# Designing a nanobody against an archaeal TFIIB-like protein

Our target was the transcription factor TFIIB cyclin-like domain-containing protein from a Nitrosopumilales archaeon.

Target sequence: MVIELDIRIPTVDPIKCIARIANQINLNQKIKQKAIKIMNAAIKSALSAGKSPMGLAASTLYLSCLINGCNNMGQTVFAQTAGVTEVTIRNICKNLRNHLDLS

Starting nanobody, numbered sequentially: QVQLVESGGGLVQAGGSLRLSCAASGSISSAERIGWYRQAPGKQRELVAAIIRFYDATYADSVKGRFTISRDNAKNTVYLQMNSLKPGDTAVYYCNLFQERGGQVYSYWGQGTQVTVSS

This is the structural model for those sequences.
Amino acid sequence: MVIELDIRIPTVDPIKCIARIANQINLNQKIKQKAIKIMNAAIKSALSAGKSPMGLAASTLYLSCLINGCNNMGQTVFAQTAGVTEVTIRNICKNLRNHLDLS
Amino acid sequence: QVQLVESGGGLVQAGGSLRLSCAASGSISSAERIGWYRQAPGKQRELVAAIIRFYDATYADSVKGRFTISRDNAKNTVYLQMNSLKPGDTAVYYCNLFQERGGQVYSYWGQGTQVTVSS
């Protein structure tokens, strides 16, 4: 006899995840705002489905930092802060590149 | 250590074009970002255009549609094609390479090349 567990995970607000990471490492508002724009575009394009909310948040913040000209933060700090791998960040960034125009 | 050498700056009339080059002493293919900043007198240095390693090119709003960044990995060189130049584009243009190695970040700058756009 097989028993299935119906485990329900609360919906995680990816904008809250962006804010949490950005506040933890003191990112400025320009970086947060650009990351939110990238996240909203990803959600609108159905690119957020099946991806870790913390991984998405870390990746959008990483891209936002690069786009805004930051020279002091790479993949490692975002991966560590979000509790994800650098591979996760790189794969999400490549997926966004293939489907979004962030210019 | 990576050395960056810019060239291609000069004096040009408004509406004209210039192509900047940045030759790197090492590989540019693995840089987190490589691109161009500019600084006008009395202003802060601003990012103009860059190629982002796991993404695509990005541009400042003031140059979108007029400037195009490109690279030649075999020559370790990045280019900035600047069209429809305006007097407000007058600045020193700097090449910048941003890398991460072993969890540490490194940023390298060229000496800069002057671009002057006359009206």

Every structure and binding effect here came from a computer model, and none was measured.

## 1. I52L/Y55T/V105I

We began with I52L/Y55T/V105I. In the binder's CDR2 loop, I52 rested against target L66 and I67, and Y55 against target L63, L96, R97 and L102. In CDR3, V105 touched target N72.

This variant was far less likely to bind than the start, by the model. It could not be placed reliably, so no contact could be blamed.

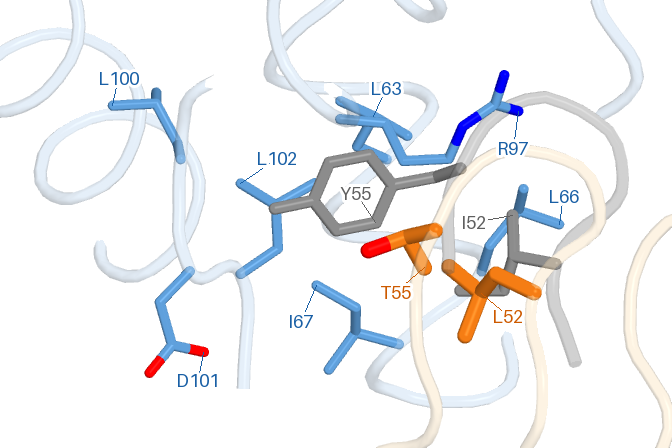
Y55T and I52L near target L63, L66, I67 and L102, with old side chains gray, new ones orange and target residues blue. These views use one predicted model apiece and draw its polar contacts as dashes; the description keeps to bonds found in a majority of the models.

## 2. S107T

S107T added a methyl group to a CDR3 serine that lay against target N71. Predicted binding was essentially unchanged. Threonine kept that contact and hydrogen-bonded to the N71 backbone, suggesting that either small hydroxyl side chain would do.

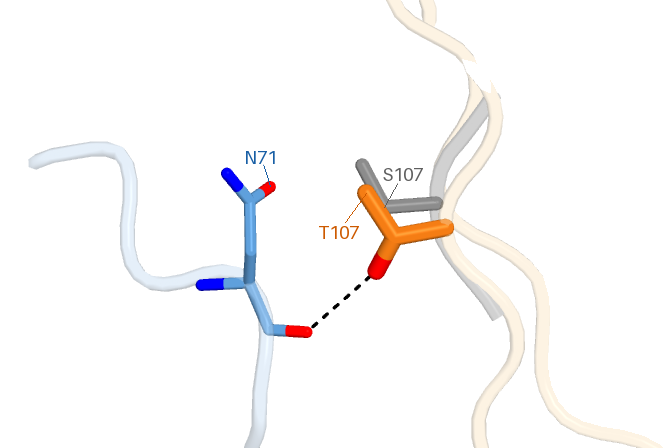
S107T beside target N71.

## 3. Y55Q/D56Q/F98S

Next came Y55Q/D56Q/F98S. Binder Y55 sat among the target's leucines, D56 grazed target R97, and F98 in CDR3 covered target L66, N71 and M73.

The calculation strongly disfavored this variant and found no dependable arrangement for the complex. Trading two aromatic rings for polar groups probably sacrificed hydrophobic packing.

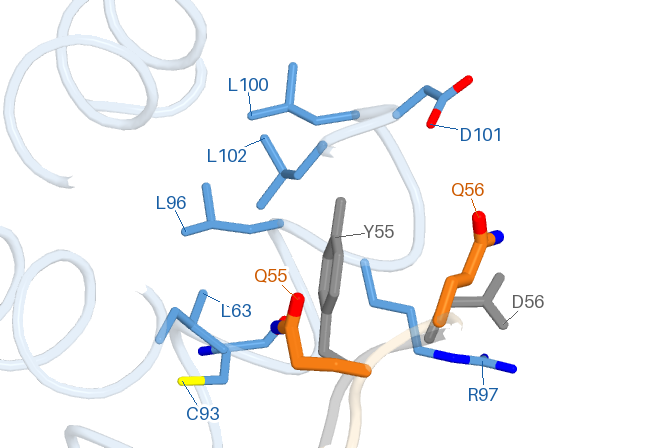
Y55Q and D56Q, laid onto the earlier design's pose, near target L63, L96, R97 and L102.

## 4. E32N/F54Y/F98S

E32N/F54Y/F98S altered all three binding loops. Binder E32 hydrogen-bonded to target Y62 and Q75, F54 leaned on target R90 and K94, and F98 met target L66, N71 and M73.

The predicted effect was strongly negative. Y54 settled against target Y62, C93 and K94, but N32 and S98 hardly reached the target, and binder R33 and Y37 lost bonds to its backbone. The shorter side chains may have loosened this whole region.

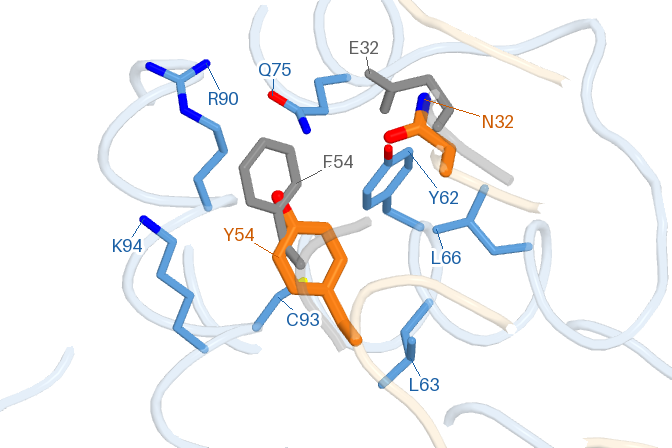
F54Y and E32N near target Y62, Q75, R90, C93 and K94.

## 5. E100L

E100L replaced a CDR3 glutamate that touched target G74 and hydrogen-bonded to T76 and the backbone of Q75 and T76. It also sat near a like charge, target E86.

This variant was predicted to bind much more weakly. Leucine merely rested against target Q75, and binder F54 lost its hold on target R90 and K94. Glutamate's hydrogen bonds apparently outweighed any repulsion.

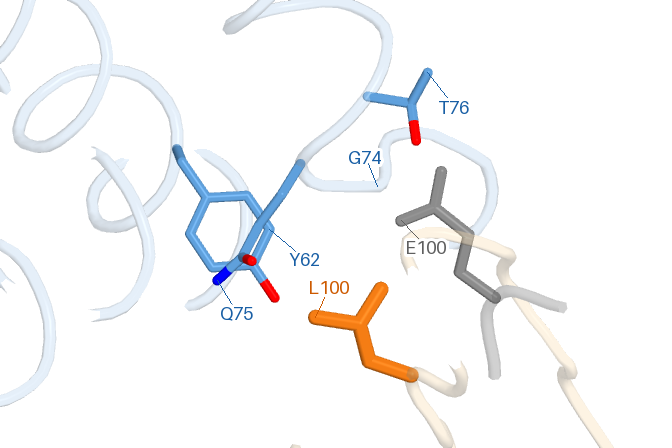
E100L near target Y62, G74, Q75 and T76.

## 6. D56G/T58V/R101P

Still working from the start, we came to D56G/T58V/R101P. Binder D56 brushed target R97, T58 touched target I67, and R101 in CDR3 had no lasting partner.

The variant outperformed the start in silico and became the best design so far. V58 kept the I67 contact, plausibly a better match between hydrophobic side chains, while G56 and P101 made little or no contact. Binder Y55 now reached target K34 and I38, and E100 bonded to target Y62, although some other contacts disappeared. No single change could take the credit.

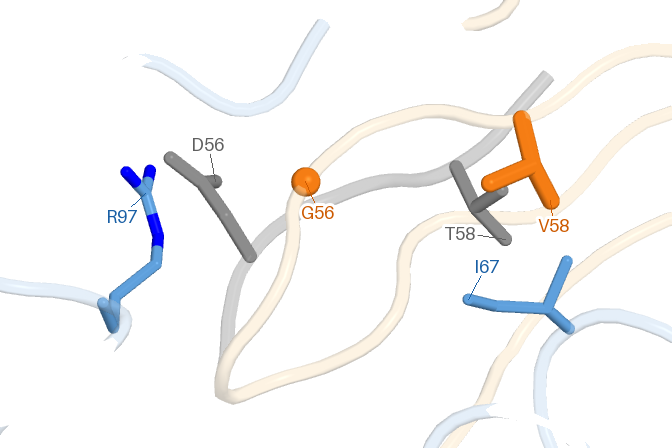
T58V and D56G near target I67 and R97.

## 7. S107N

On that new background, S107N replaced a serine hydrogen-bonded to target N71. The calculation showed no real preference, and serine stayed. Asparagine bonded to the N71 backbone, apparently an even trade.

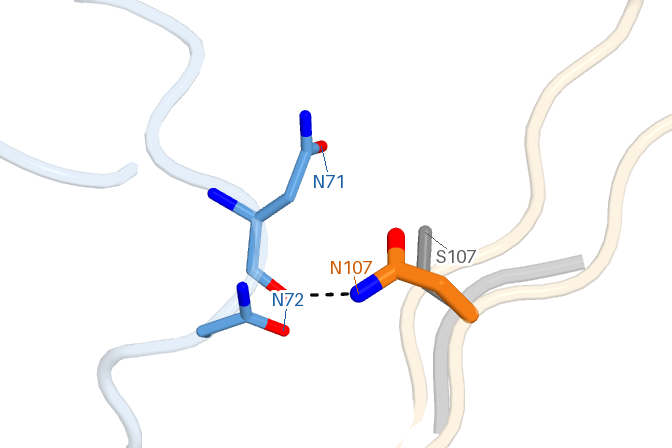
S107N beside target N71 and N72.

## 8. Y55A/A57T/S107Q

Before Y55A/A57T/S107Q, binder Y55 hydrogen-bonded to target K34 and lay against I38, I67 and L102. Binder A57 had no regular contact, and S107 bonded to target N71.

Here the predicted effect was negative. Q107 still bonded to N71 and T57 skimmed target S103, but A55 retained only I67 and L102. Losing tyrosine's reach seemed the likeliest cost.

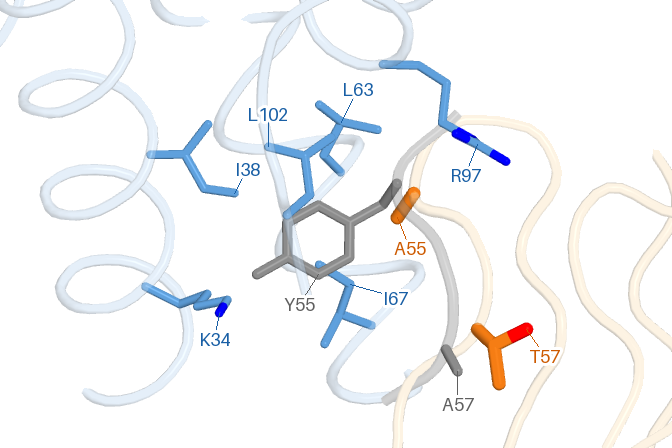
Y55A and A57T near target K34, I38, I67 and L102.

## 9. Y55R/N96T/F98W

Y55R/N96T/F98W changed that same tyrosine beside target K34, along with two CDR3 residues: N96, which grazed target N71, and F98, which met L66 and N71.

The variant underperformed badly in silico, with no trustworthy placement. Arginine near a lysine or an oversized tryptophan might have been responsible, but there were no contacts to check.

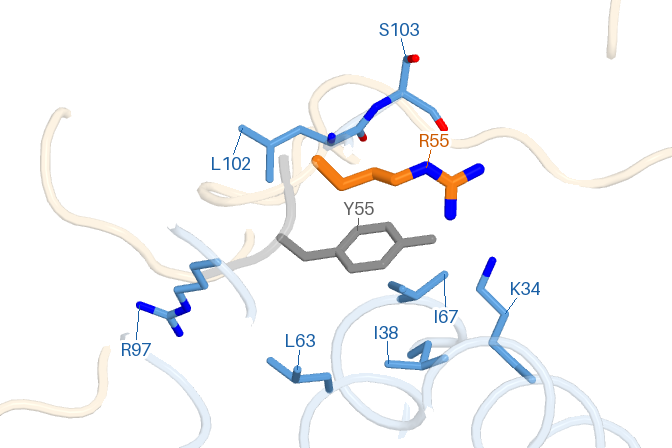
Y55R near target K34, I38, I67, R97 and L102.

## 10. R53Y/Y55F/E100F

Then came R53Y/Y55F/E100F. Binder R53 in CDR2 sat near the similarly charged target R90, Y55 bonded to target K34, and E100 bonded to target Y62 and the Q75 backbone.

Binding was predicted to be far weaker. Y53 found no stable partner, F55 lay among target L63, L96, R97 and L102, and F100 covered target G74 to T76 without hydrogen bonds. Given E100L, losing the glutamate probably contributed.

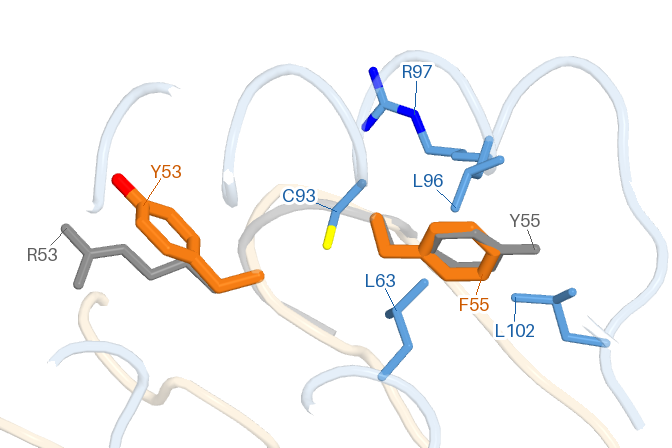
Y55F and R53Y near target L63, L96, R97 and L102, with the old binder laid onto the new pose.

## 11. F98Y

F98Y added a hydroxyl to the binder ring lying against target L66 and N71. The predicted effect was neutral, so the change was set aside. Tyrosine preserved the packing and bonded to the target's M73 backbone, a gain perhaps offset by removing the hydroxyl from water.

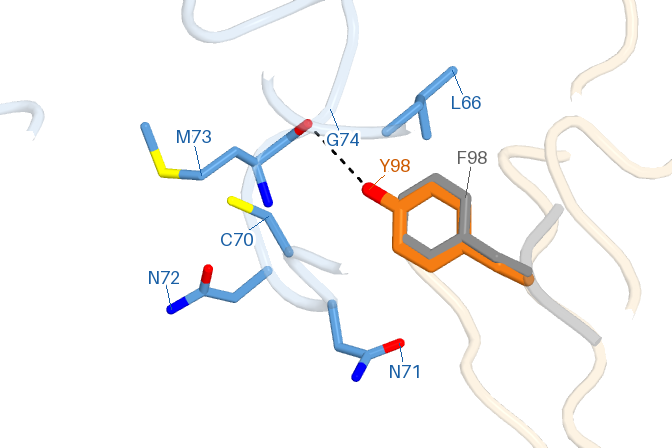
F98Y near target L66, N71 and M73.

## 12. Y55F/F98G/S107D

Y55F/F98G/S107D removed the binder hydroxyl bonded to target K34, the ring against target L66 and N71, and the serine bonded to N71.

By the model, this variant was much less likely to bind. The binder shifted, F55 lay among the target's leucines, G98 lost contact, and D107 only skimmed target G69 and N72. Binder R33 also lost its bonds to target C70 and N71. As in variant 4, the missing ring at 98 may have unsettled its neighbors.

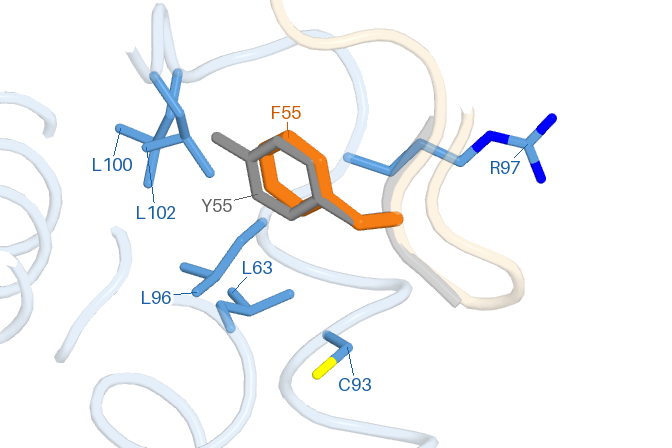
Y55F near target L63, L96, L100 and L102, with the old binder laid onto the new pose.

## 13. I52D/Y55F/V58M

I52D/Y55F/V58M changed three CDR2 residues that all touched target I67, with I52 also meeting target L66 and Y55 bonding to target K34.

The calculation disfavored it. The binder again moved: D52 bonded to target Y62, F55 lay against a patch including target Y62, C93 and K94, and M58 met target L66. A charge facing the hydrophobic L66 and I67 could have encouraged that shift.

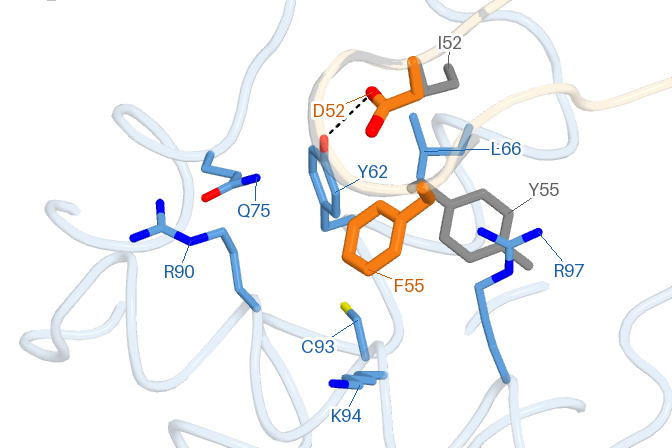
Y55F and I52D near target Y62, L66, C93 and K94, with the old binder laid onto the new pose.

## 14. I52V

I52V trimmed one carbon from the binder side chain against target L66 and I67. This variant was predicted to bind more tightly and became the best design so far. Valine touched the same residues, so the contacts did not explain the gain, though a smaller hydrophobic group may have fitted more comfortably.

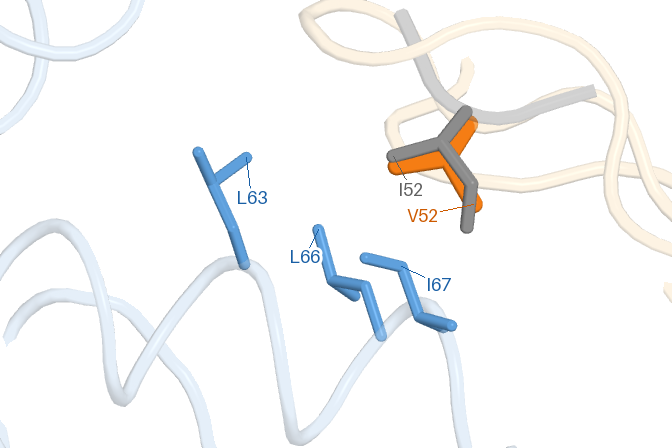
I52V near target L63, L66 and I67.

## 15. F98Y

F98Y returned, now with V52 in place and the old ring still against target L66 and N71. It performed about equally in silico and was not kept. The bond to the target's M73 backbone reappeared, again without evident benefit.

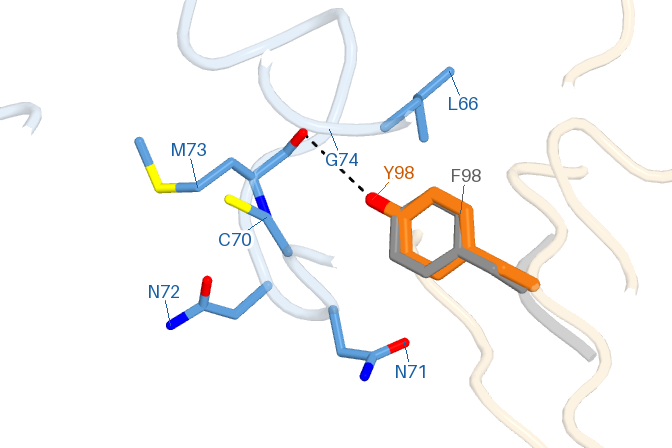
F98Y beside target L66 and C70 to G74.

## 16. R53Y/A57T/F98Y

Before R53Y/A57T/F98Y, binder R53 sat near target R90 and bonded through its backbone to target R97. Binder A57 had no consistent partner, and F98 met target L66 and N71.

The predicted effect was positive, and all three changes entered the best design so far. Y53 kept the backbone bond and added packing and a side-chain hydrogen bond with R97. T57 stayed out of contact, and Y98 kept the old ring's partners. Since F98Y alone was neutral, engaging R97 while relieving repulsion was a plausible explanation, although R53Y was never isolated and had found no partner in variant 10.

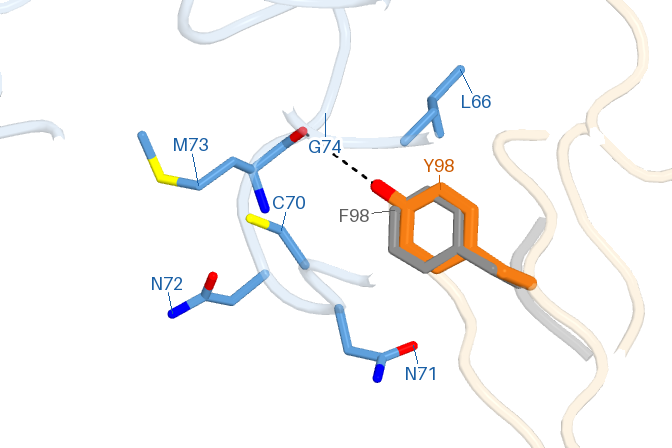
F98Y near target L66, C70 and N71.

## 17. S107H

S107H put a ring in place of the binder serine bonded to target N71. It underperformed the best design so far in silico. Histidine touched N71 and bonded to its backbone, just as the tolerated threonine and asparagine had, so the contacts left the loss unexplained. Bulk was one possibility.

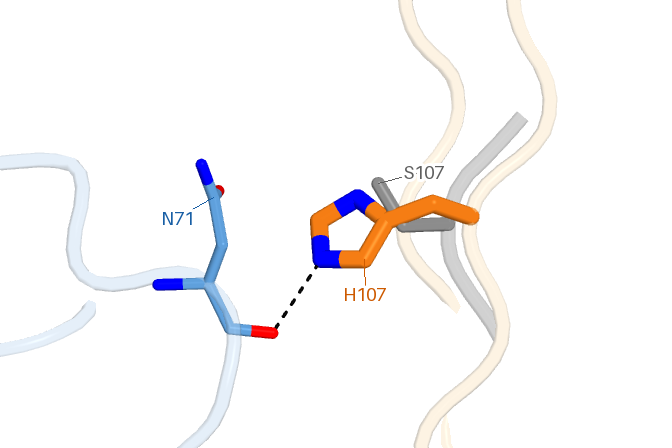
S107H beside target N71.

## What the predictions favored

The best design overall was variant 16, which carried I52V/R53Y/D56G/A57T/T58V/F98Y/R101P and was predicted to bind far more tightly than the start.

Final sequence: QVQLVESGGGLVQAGGSLRLSCAASGSISSAERIGWYRQAPGKQRELVAAIVYFYGTVYADSVKGRFTISRDNAKNTVYLQMNSLKPGDTAVYYCNLYQEPGGQVYSYWGQGTQVTVSS

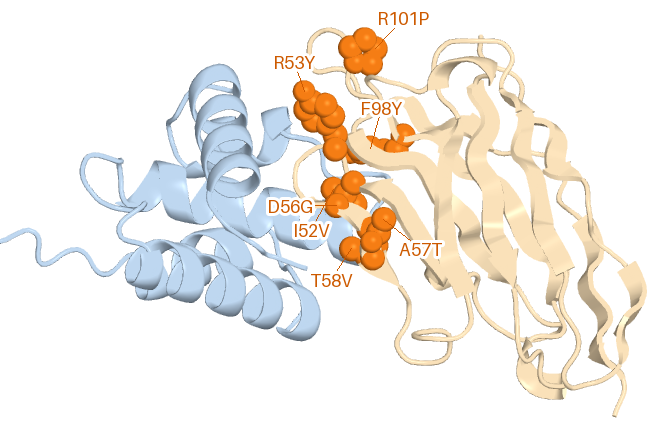
The final complex, with the target pale blue, the binder pale orange and side chains that differ from the start as orange spheres.

So what did this target want? In the confidently modelled final interface, the predictions favored compact hydrophobic side chains at binder 52 and 58, facing target L66 and I67. Aromatic residues carried the rest of CDR2's contact: Y53 on target R97, F54 on target Y62, R90, C93 and K94, and Y55 on target K34, I67 and L102. Every variant lacking Y55 was disfavored, though each had other changes too.

In CDR3, the predictions favored phenylalanine or tyrosine at 98 against target L66 and N71, glutamate at 100 bonding to target Y62 and Q75, and a small polar residue at 107 beside N71. Binder R33 and framework Y37, never varied, supplied hydrogen bonds along the target's L66 to N71 stretch.

The clearest things to avoid were a hydrophobic replacement for binder E100 and histidine at 107. With less certainty, the calculations also argued against a charge at 52, losing the tyrosine at 55, or shrinking 98 to serine or glycine.